Interviewer: The target is DnaJ homolog subfamily C GRV2-like isoform X1, from Sesamum indicum.

Target sequence: MVADSSGLLILLQLLHSSPSCREGALHVLYALASTPELAWAAAKHGGLVFILEVLLPIQEEIPLQQRAAAASLLGKLVGQTMHGPRVAISLARFLPDFLVSVIRDGPGEAVVIALEQTTKLLN

Starting minibinder: MSEEMKEFIKQIKEVFDVGMKRFPNDPEMRERIKEALYLLFRKGFEALSEEEDFDEEEFEREWRKILGE

Backbone model:
Amino acid sequence: MVADSSGLLILLQLLHSSPSCREGALHVLYALASTPELAWAAAKHGGLVFILEVLLPIQEEIPLQQRAAAASLLGKLVGQTMHGPRVAISLARFLPDFLVSVIRDGPGEAVVIALEQTTKLLN
Amino acid sequence: MSEEMKEFIKQIKEVFDVGMKRFPNDPEMRERIKEALYLLFRKGFEALSEEEDFDEEEFEREWRKILGE
């Protein structure tokens, strides 16, 4: 298991590789998020952006199961870490940019999913 | 009000305006957009407030401005 920043960055980048690599990366990141310092390290290395791009894709081809896993991972990052408030602030700053893109350019069903996932994440 | 808060309010307003413009005849989608933005705005407003305590009246005032009310 890689705990340093280079290993975490590679893992985050795998979220945007093949579907099987993405699935594996989501599982590993979810496990890592149980450790508060590893959770914060993933979030601060731009991990929130990599994960949000899975949850709220402009592109249409990410399976619903993997989008749900991304939502679960984000929820765990916000709620499981001693750094939760800092993660929440970062999420609030990135979400509007993603939402405007999906609402402007995405198909209607993608907009519904994005709004529902946002509501679930923030409740 | 901090510059960071002003920028956040502007971002939320942009999402609202884009959504309302795209879905003028879809009341369900318009309500979905408002609900999600209310939660996002409330969470971010709490986190970005210059006073460490949440000012409910200021929040409601800014939210009404976003809605155009």

All structures and binding outcomes here are computed, not measured. What does the binder mutation pair Ile12→Met + Glu52→Pro do?

Designer: It comes out ahead in the prediction and becomes the template for further mutations. Position 12, in the first helix, only grazes target Pro96 either way, and loop position 52 has no lasting contact, so neither explains the gain directly. Elsewhere, binder Phe8 and Ala47 gain contacts, and Gln11 now hydrogen-bonds to target Asp97.

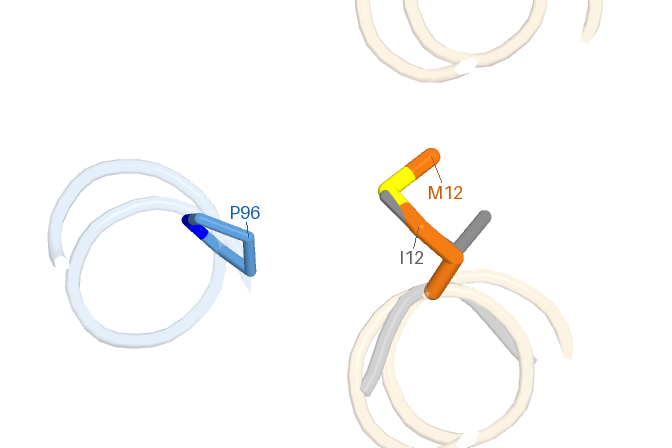
Ile12→Met near target Pro96, with the old side chain gray, the new one orange and target residues blue. Dashes in these pictures mark polar contacts in a single prediction; the text counts only contacts that most of the models share.

Interviewer: What about Phe8→Met + Ala36→Phe?

Designer: This candidate is predicted to bind far worse. In the second helix, Phe36 reaches beyond target Leu115 to Leu99, Thr118, Thr119 and Leu122, but in the first, Met8 loses the ring's contacts with target Ala92 and Pro96. Either mutation could be responsible.

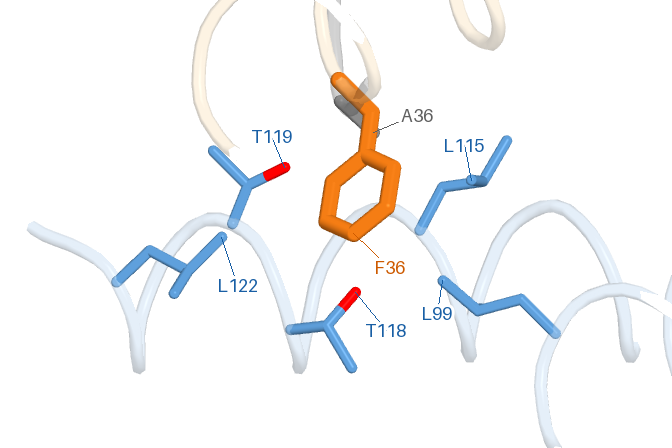
Ala36→Phe with target Leu99, Leu115, Thr118, Thr119 and Leu122.

Interviewer: And Arg32→Asn?

Designer: The prediction is about level, so the template stays. This second-helix arginine rests against target Val112 and forms a salt bridge with Glu116, whereas asparagine merely brushes Leu115. The salt bridge appears dispensable.

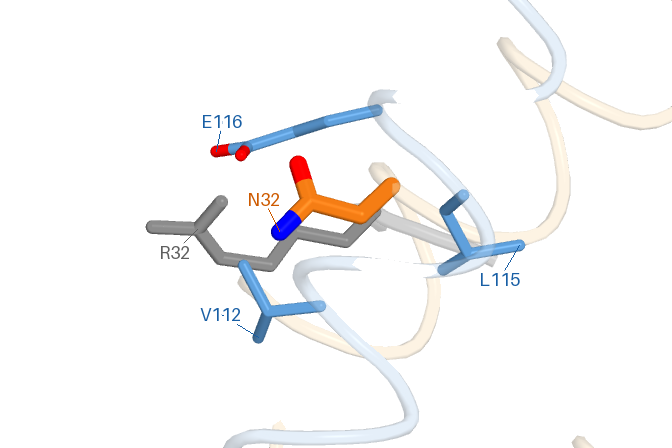
Arg32→Asn with target Val112, Leu115 and Glu116.

Interviewer: How does Glu14→Lys fare?

Designer: Predicted binding is essentially unchanged, and the mutation is not kept. Both side chains touch target Val100 from the first helix. Lysine brings a positive charge near target Arg104, apparently at little cost.

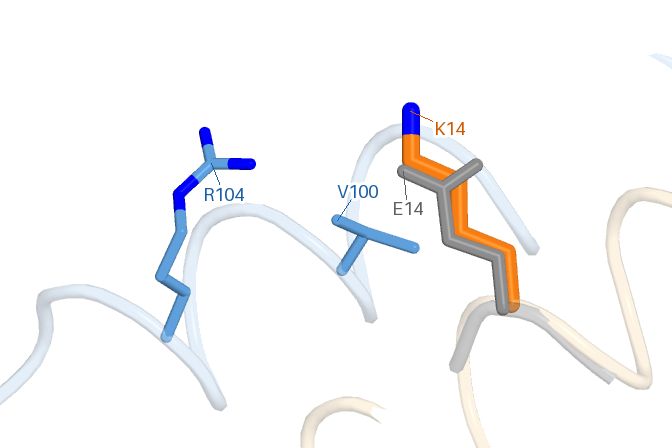
Glu14→Lys beside target Val100 and Arg104.

Interviewer: What happens with Arg22→Thr + Ala47→Met?

Designer: It falls far behind in the prediction, with no reliable placement on the target. In the template's first helix, Arg22 hydrogen-bonds to the backbone of target Ile103 and Gly106; in its second, Ala47 sits against target Ala88 and Ile89. Threonine may be too short, or methionine too bulky.

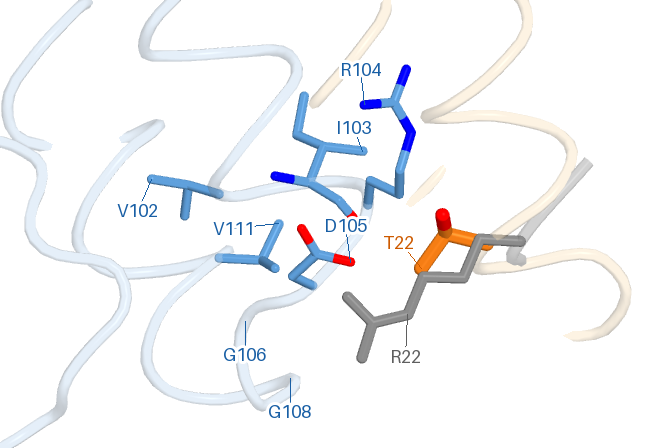
Arg22→Thr, overlaid on the earlier design's pose, with target Ile103, Gly106 and neighbours.

Interviewer: And Glu14→Phe + Phe23→Met?

Designer: Predicted binding is much worse, and the pose is again uncertain. The template's Phe23, in the loop between the helices, leans on target Val111. Losing that ring may matter, though a bulky ring at position 14 could also hurt.

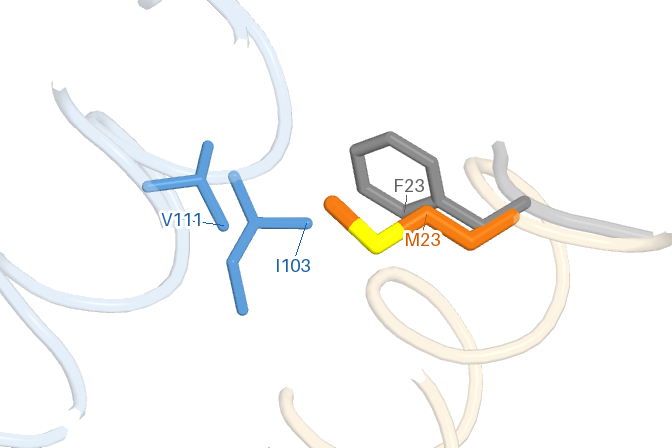
Phe23→Met with target Ile103 and Val111.

Interviewer: What does Glu14→Leu + Val15→Ala give?

Designer: Roughly a tie in the prediction, so the template holds. Both first-helix positions still touch target Val100. The smaller Ala15 lets go of target Pro96, while binder Met12 settles against that proline, perhaps compensating.

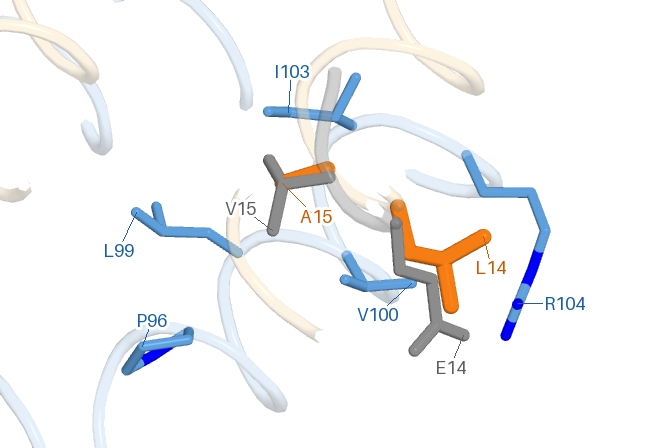
Glu14→Leu + Val15→Ala with target Pro96, Val100 and neighbours.

Interviewer: How about Ala36→Gln?

Designer: It is predicted to bind far worse. Glutamine keeps the contact with target Leu115 and adds a hydrogen bond to Thr119, while binder Met29 loses target Val111. That bond probably cannot repay fitting a larger, polar group against a hydrophobic surface.

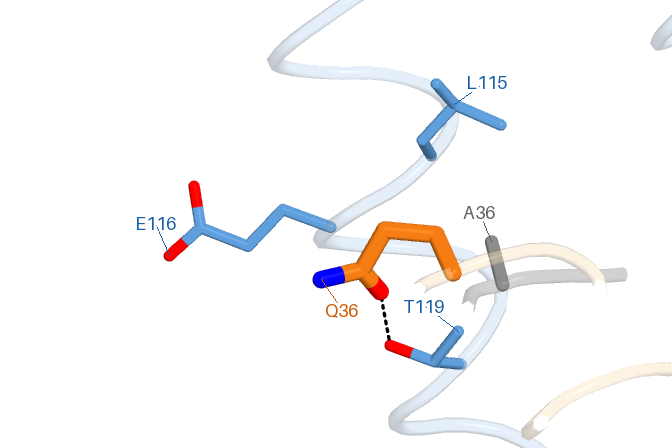
Ala36→Gln with target Leu115, Glu116 and Thr119.

Interviewer: And Glu14→Lys + Arg22→Lys?

Designer: The prediction puts this candidate far behind. Glu14→Lys alone is neutral, which points to Lys22 or the combination. Yet Lys22 still bonds to the backbone of target Ile103 and Gly106, so the contacts explain little. Arginine's broad, flat end may suit those backbone oxygens better.

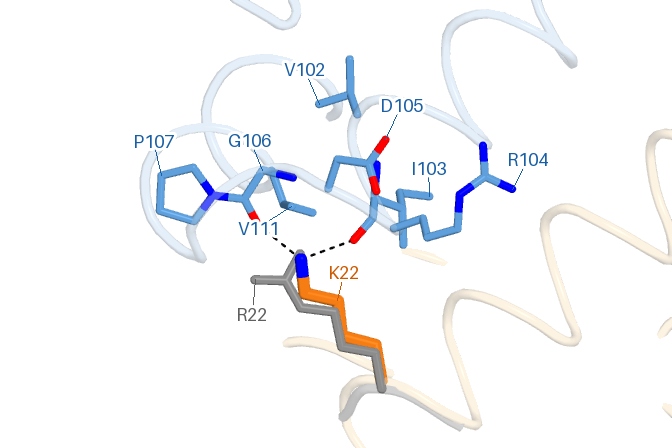
Arg22→Lys with target Ile103, Gly106 and surrounding residues.

Interviewer: What comes of Gly19→Leu + Ala36→Lys?

Designer: Far worse predicted binding, with no dependable pose. The template's Gly19, in the first helix, just skims target Ile103. Leucine might crowd that spot, and Lys36 would bring a charge against target Leu115, but their effects cannot be separated.

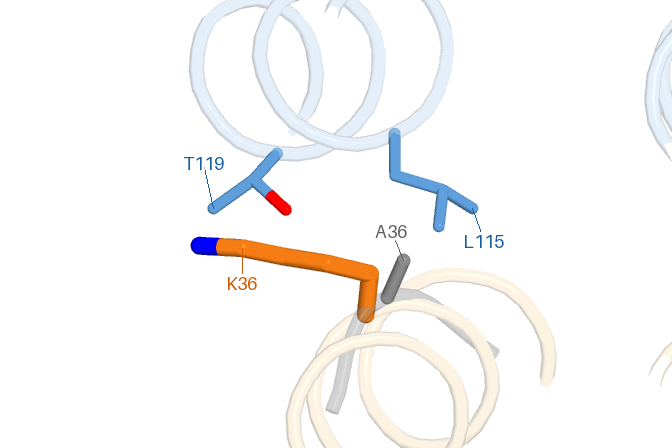
Ala36→Lys, overlaid on the earlier design's pose, with target Leu115 and Thr119.

Interviewer: And Ala36→Glu?

Designer: It lands far behind in the prediction. Like glutamine, glutamate stays against target Leu115 and hydrogen-bonds to Thr119. Since the neutral amide also suffers, size and polarity seem likelier causes than negative charge alone.

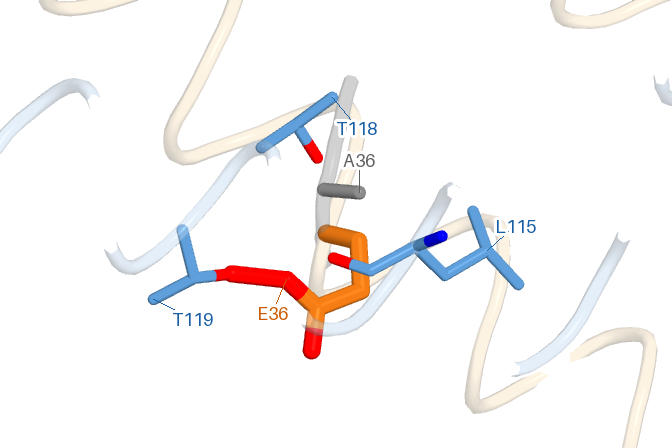
Ala36→Glu with target Leu115, Thr118 and Thr119.

Interviewer: How does Gln11→Glu + Val18→Phe do?

Designer: This first-helix pair is predicted to bind worse. Gln11 touches target Pro96 and hydrogen-bonds to Asp97; Glu11 loses both interactions and sets its negative charge near that aspartate. Repulsion is plausible, but Phe18 also trades target Val100 for Ile103 and may contribute.

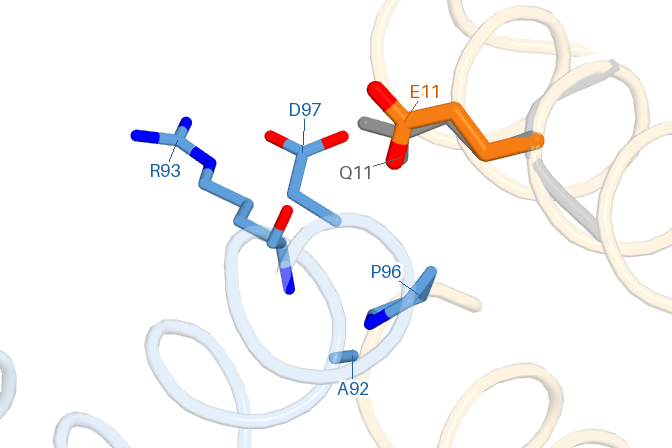
Gln11→Glu with target Ala92, Arg93, Pro96 and Asp97.

Interviewer: What about Ala47→Asp?

Designer: It comes out behind in the prediction. Alanine nestles against target Ala88 and Ile89, while aspartate keeps only a faint touch on Ile89. A carboxylate likely prefers water to this nonpolar patch.

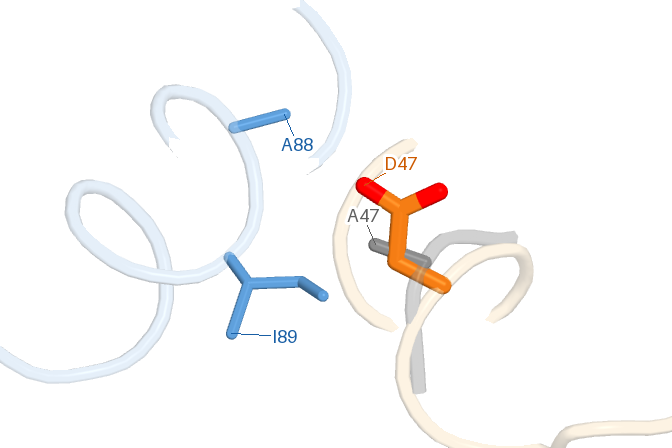
Ala47→Asp beside target Ala88 and Ile89.

Interviewer: And Lys43→Glu?

Designer: Predicted binding worsens. This second-helix position keeps target Leu122 and adds Ala92, while binder Phe8 loses its contact with that alanine. Lysine's longer hydrocarbon stem, or its positive charge, may suit the site better.

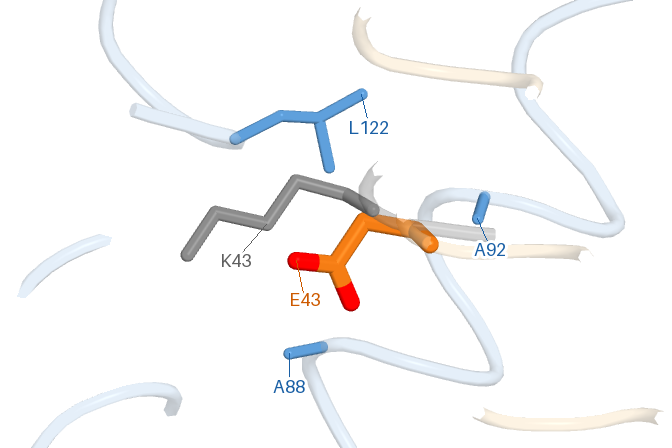
Lys43→Glu with target Ala88, Ala92 and Leu122.

Interviewer: What does Gln11→Asn do?

Designer: It is predicted to bind better and becomes the template. Asparagine keeps the contact with target Pro96 but gives up the hydrogen bond to Asp97. The contacts do not explain the gain; possibly a shorter side chain loses less freedom on binding.

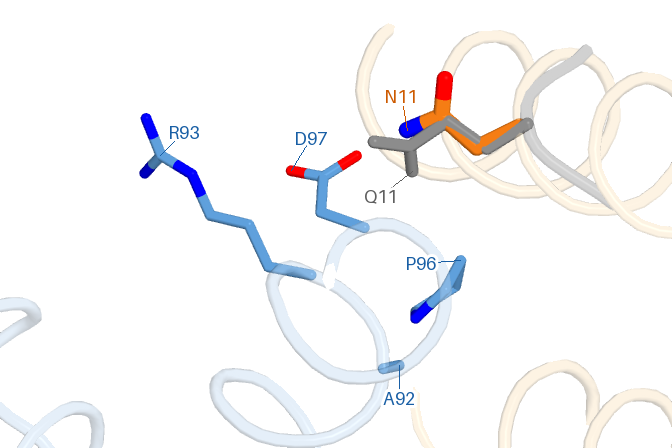
Gln11→Asn with target Ala92, Arg93, Pro96 and Asp97.

Interviewer: How about Lys43→Glu + Leu48→Gln?

Designer: It trails the new template in the prediction. Glu43 still meets target Leu122. Further along the helix, Leu48 covers target Ile89 and Ala92, whereas polar Gln48 scarcely reaches Ala92. Glu43 alone hurts the earlier template, so glutamine's share is unclear.

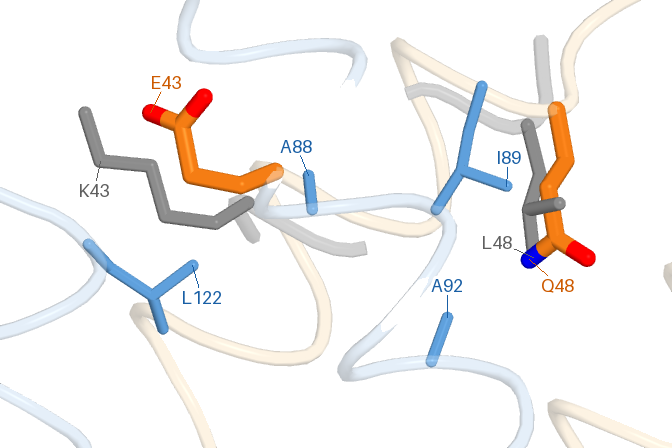
Lys43→Glu + Leu48→Gln with target Ala88, Ile89, Ala92 and Leu122.

Interviewer: And Phe8→His?

Designer: This candidate is predicted to bind worse. Histidine retains target Ala92 but loses Pro96, and binder Leu48 slips off that alanine. The larger, more hydrophobic phenyl ring seems better at spanning this patch.

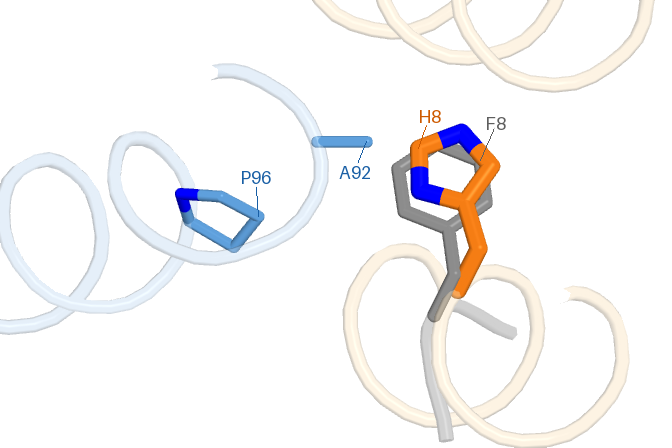
Phe8→His beside target Ala92 and Pro96.

Interviewer: What happens with Ala36→Val + Lys43→Asp?

Designer: The prediction places it behind. Val36 touches target Thr118 as well as Leu115, and Asp43 keeps target Leu122, but binder Met29 and Arg32 both lose target Val112. Branched valine may nudge the helix, or aspartate may share glutamate's drawback at position 43.

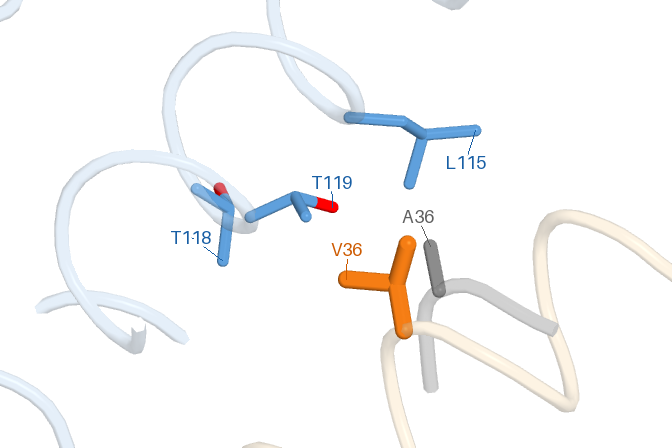
Ala36→Val with target Leu115, Thr118 and Thr119.

Interviewer: And Ala36→Gln + Leu39→Lys?

Designer: It comes out far behind in the prediction. Gln36 again hydrogen-bonds to target Thr119. One helical turn along, Lys39 keeps leucine's contact with that threonine but loses target Leu122. Gln36 alone is very costly in the earlier template, so lysine's effect is uncertain.

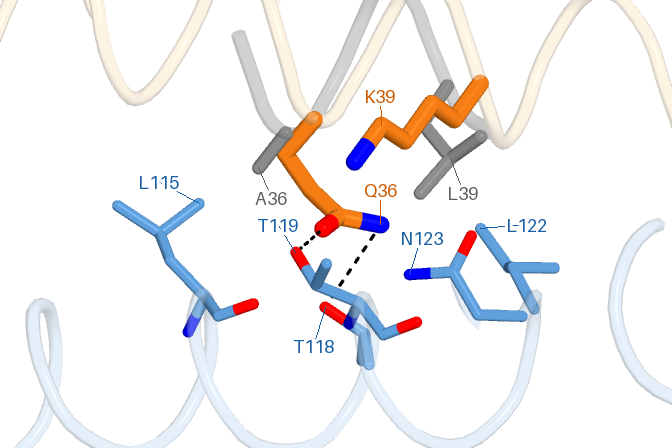
Ala36→Gln + Leu39→Lys with target Leu115, Thr119, Leu122 and neighbours.

Interviewer: Which design is best overall?

Designer: The one carrying Gln11→Asn + Ile12→Met + Glu52→Pro. It is predicted to bind far better than the start, with a confidently modelled interface.

Final sequence: MSEEMKEFIKNMKEVFDVGMKRFPNDPEMRERIKEALYLLFRKGFEALSEEPDFDEEEFEREWRKILGE

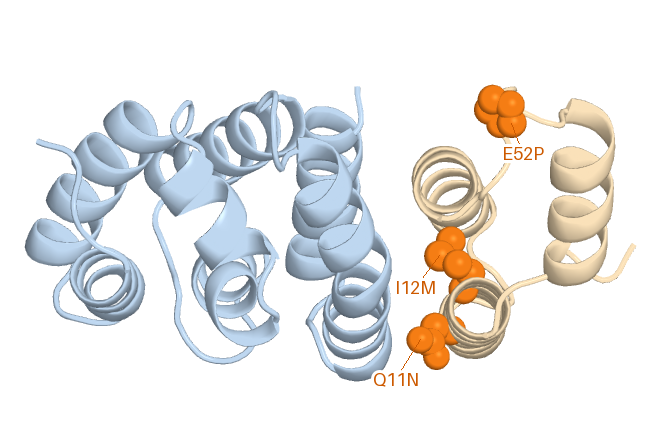
The final complex, with the target pale blue, the binder pale orange and side chains that differ from the start as orange spheres.

Interviewer: What does this target want from a binder?

Designer: The predictions favor two helices presenting a mostly hydrophobic face. On the first, they favor aromatic Phe8 over target Ala92 and Pro96, short, neutral Asn11 beside that proline, and Arg22 reaching the backbone of target Ile103 and Gly106. Binder Val15 and Val18 cover target Val100, while binder Phe23 and Met29 meet target Val111.

On the second helix, the clearest preference is for small, nonpolar Ala36 against target Leu115. Binder Leu39, Leu40 and Lys43 gather around target Leu122, and binder Ala47 and Leu48 supply nonpolar contacts to target Ala88, Ile89 and Ala92. Binder positions 14 and 32 tolerate some change.

The predictions argue against longer polar side chains at binder position 36, even when they add a hydrogen bond, against acids at 43 and 47 and possibly 11, and against histidine at 8.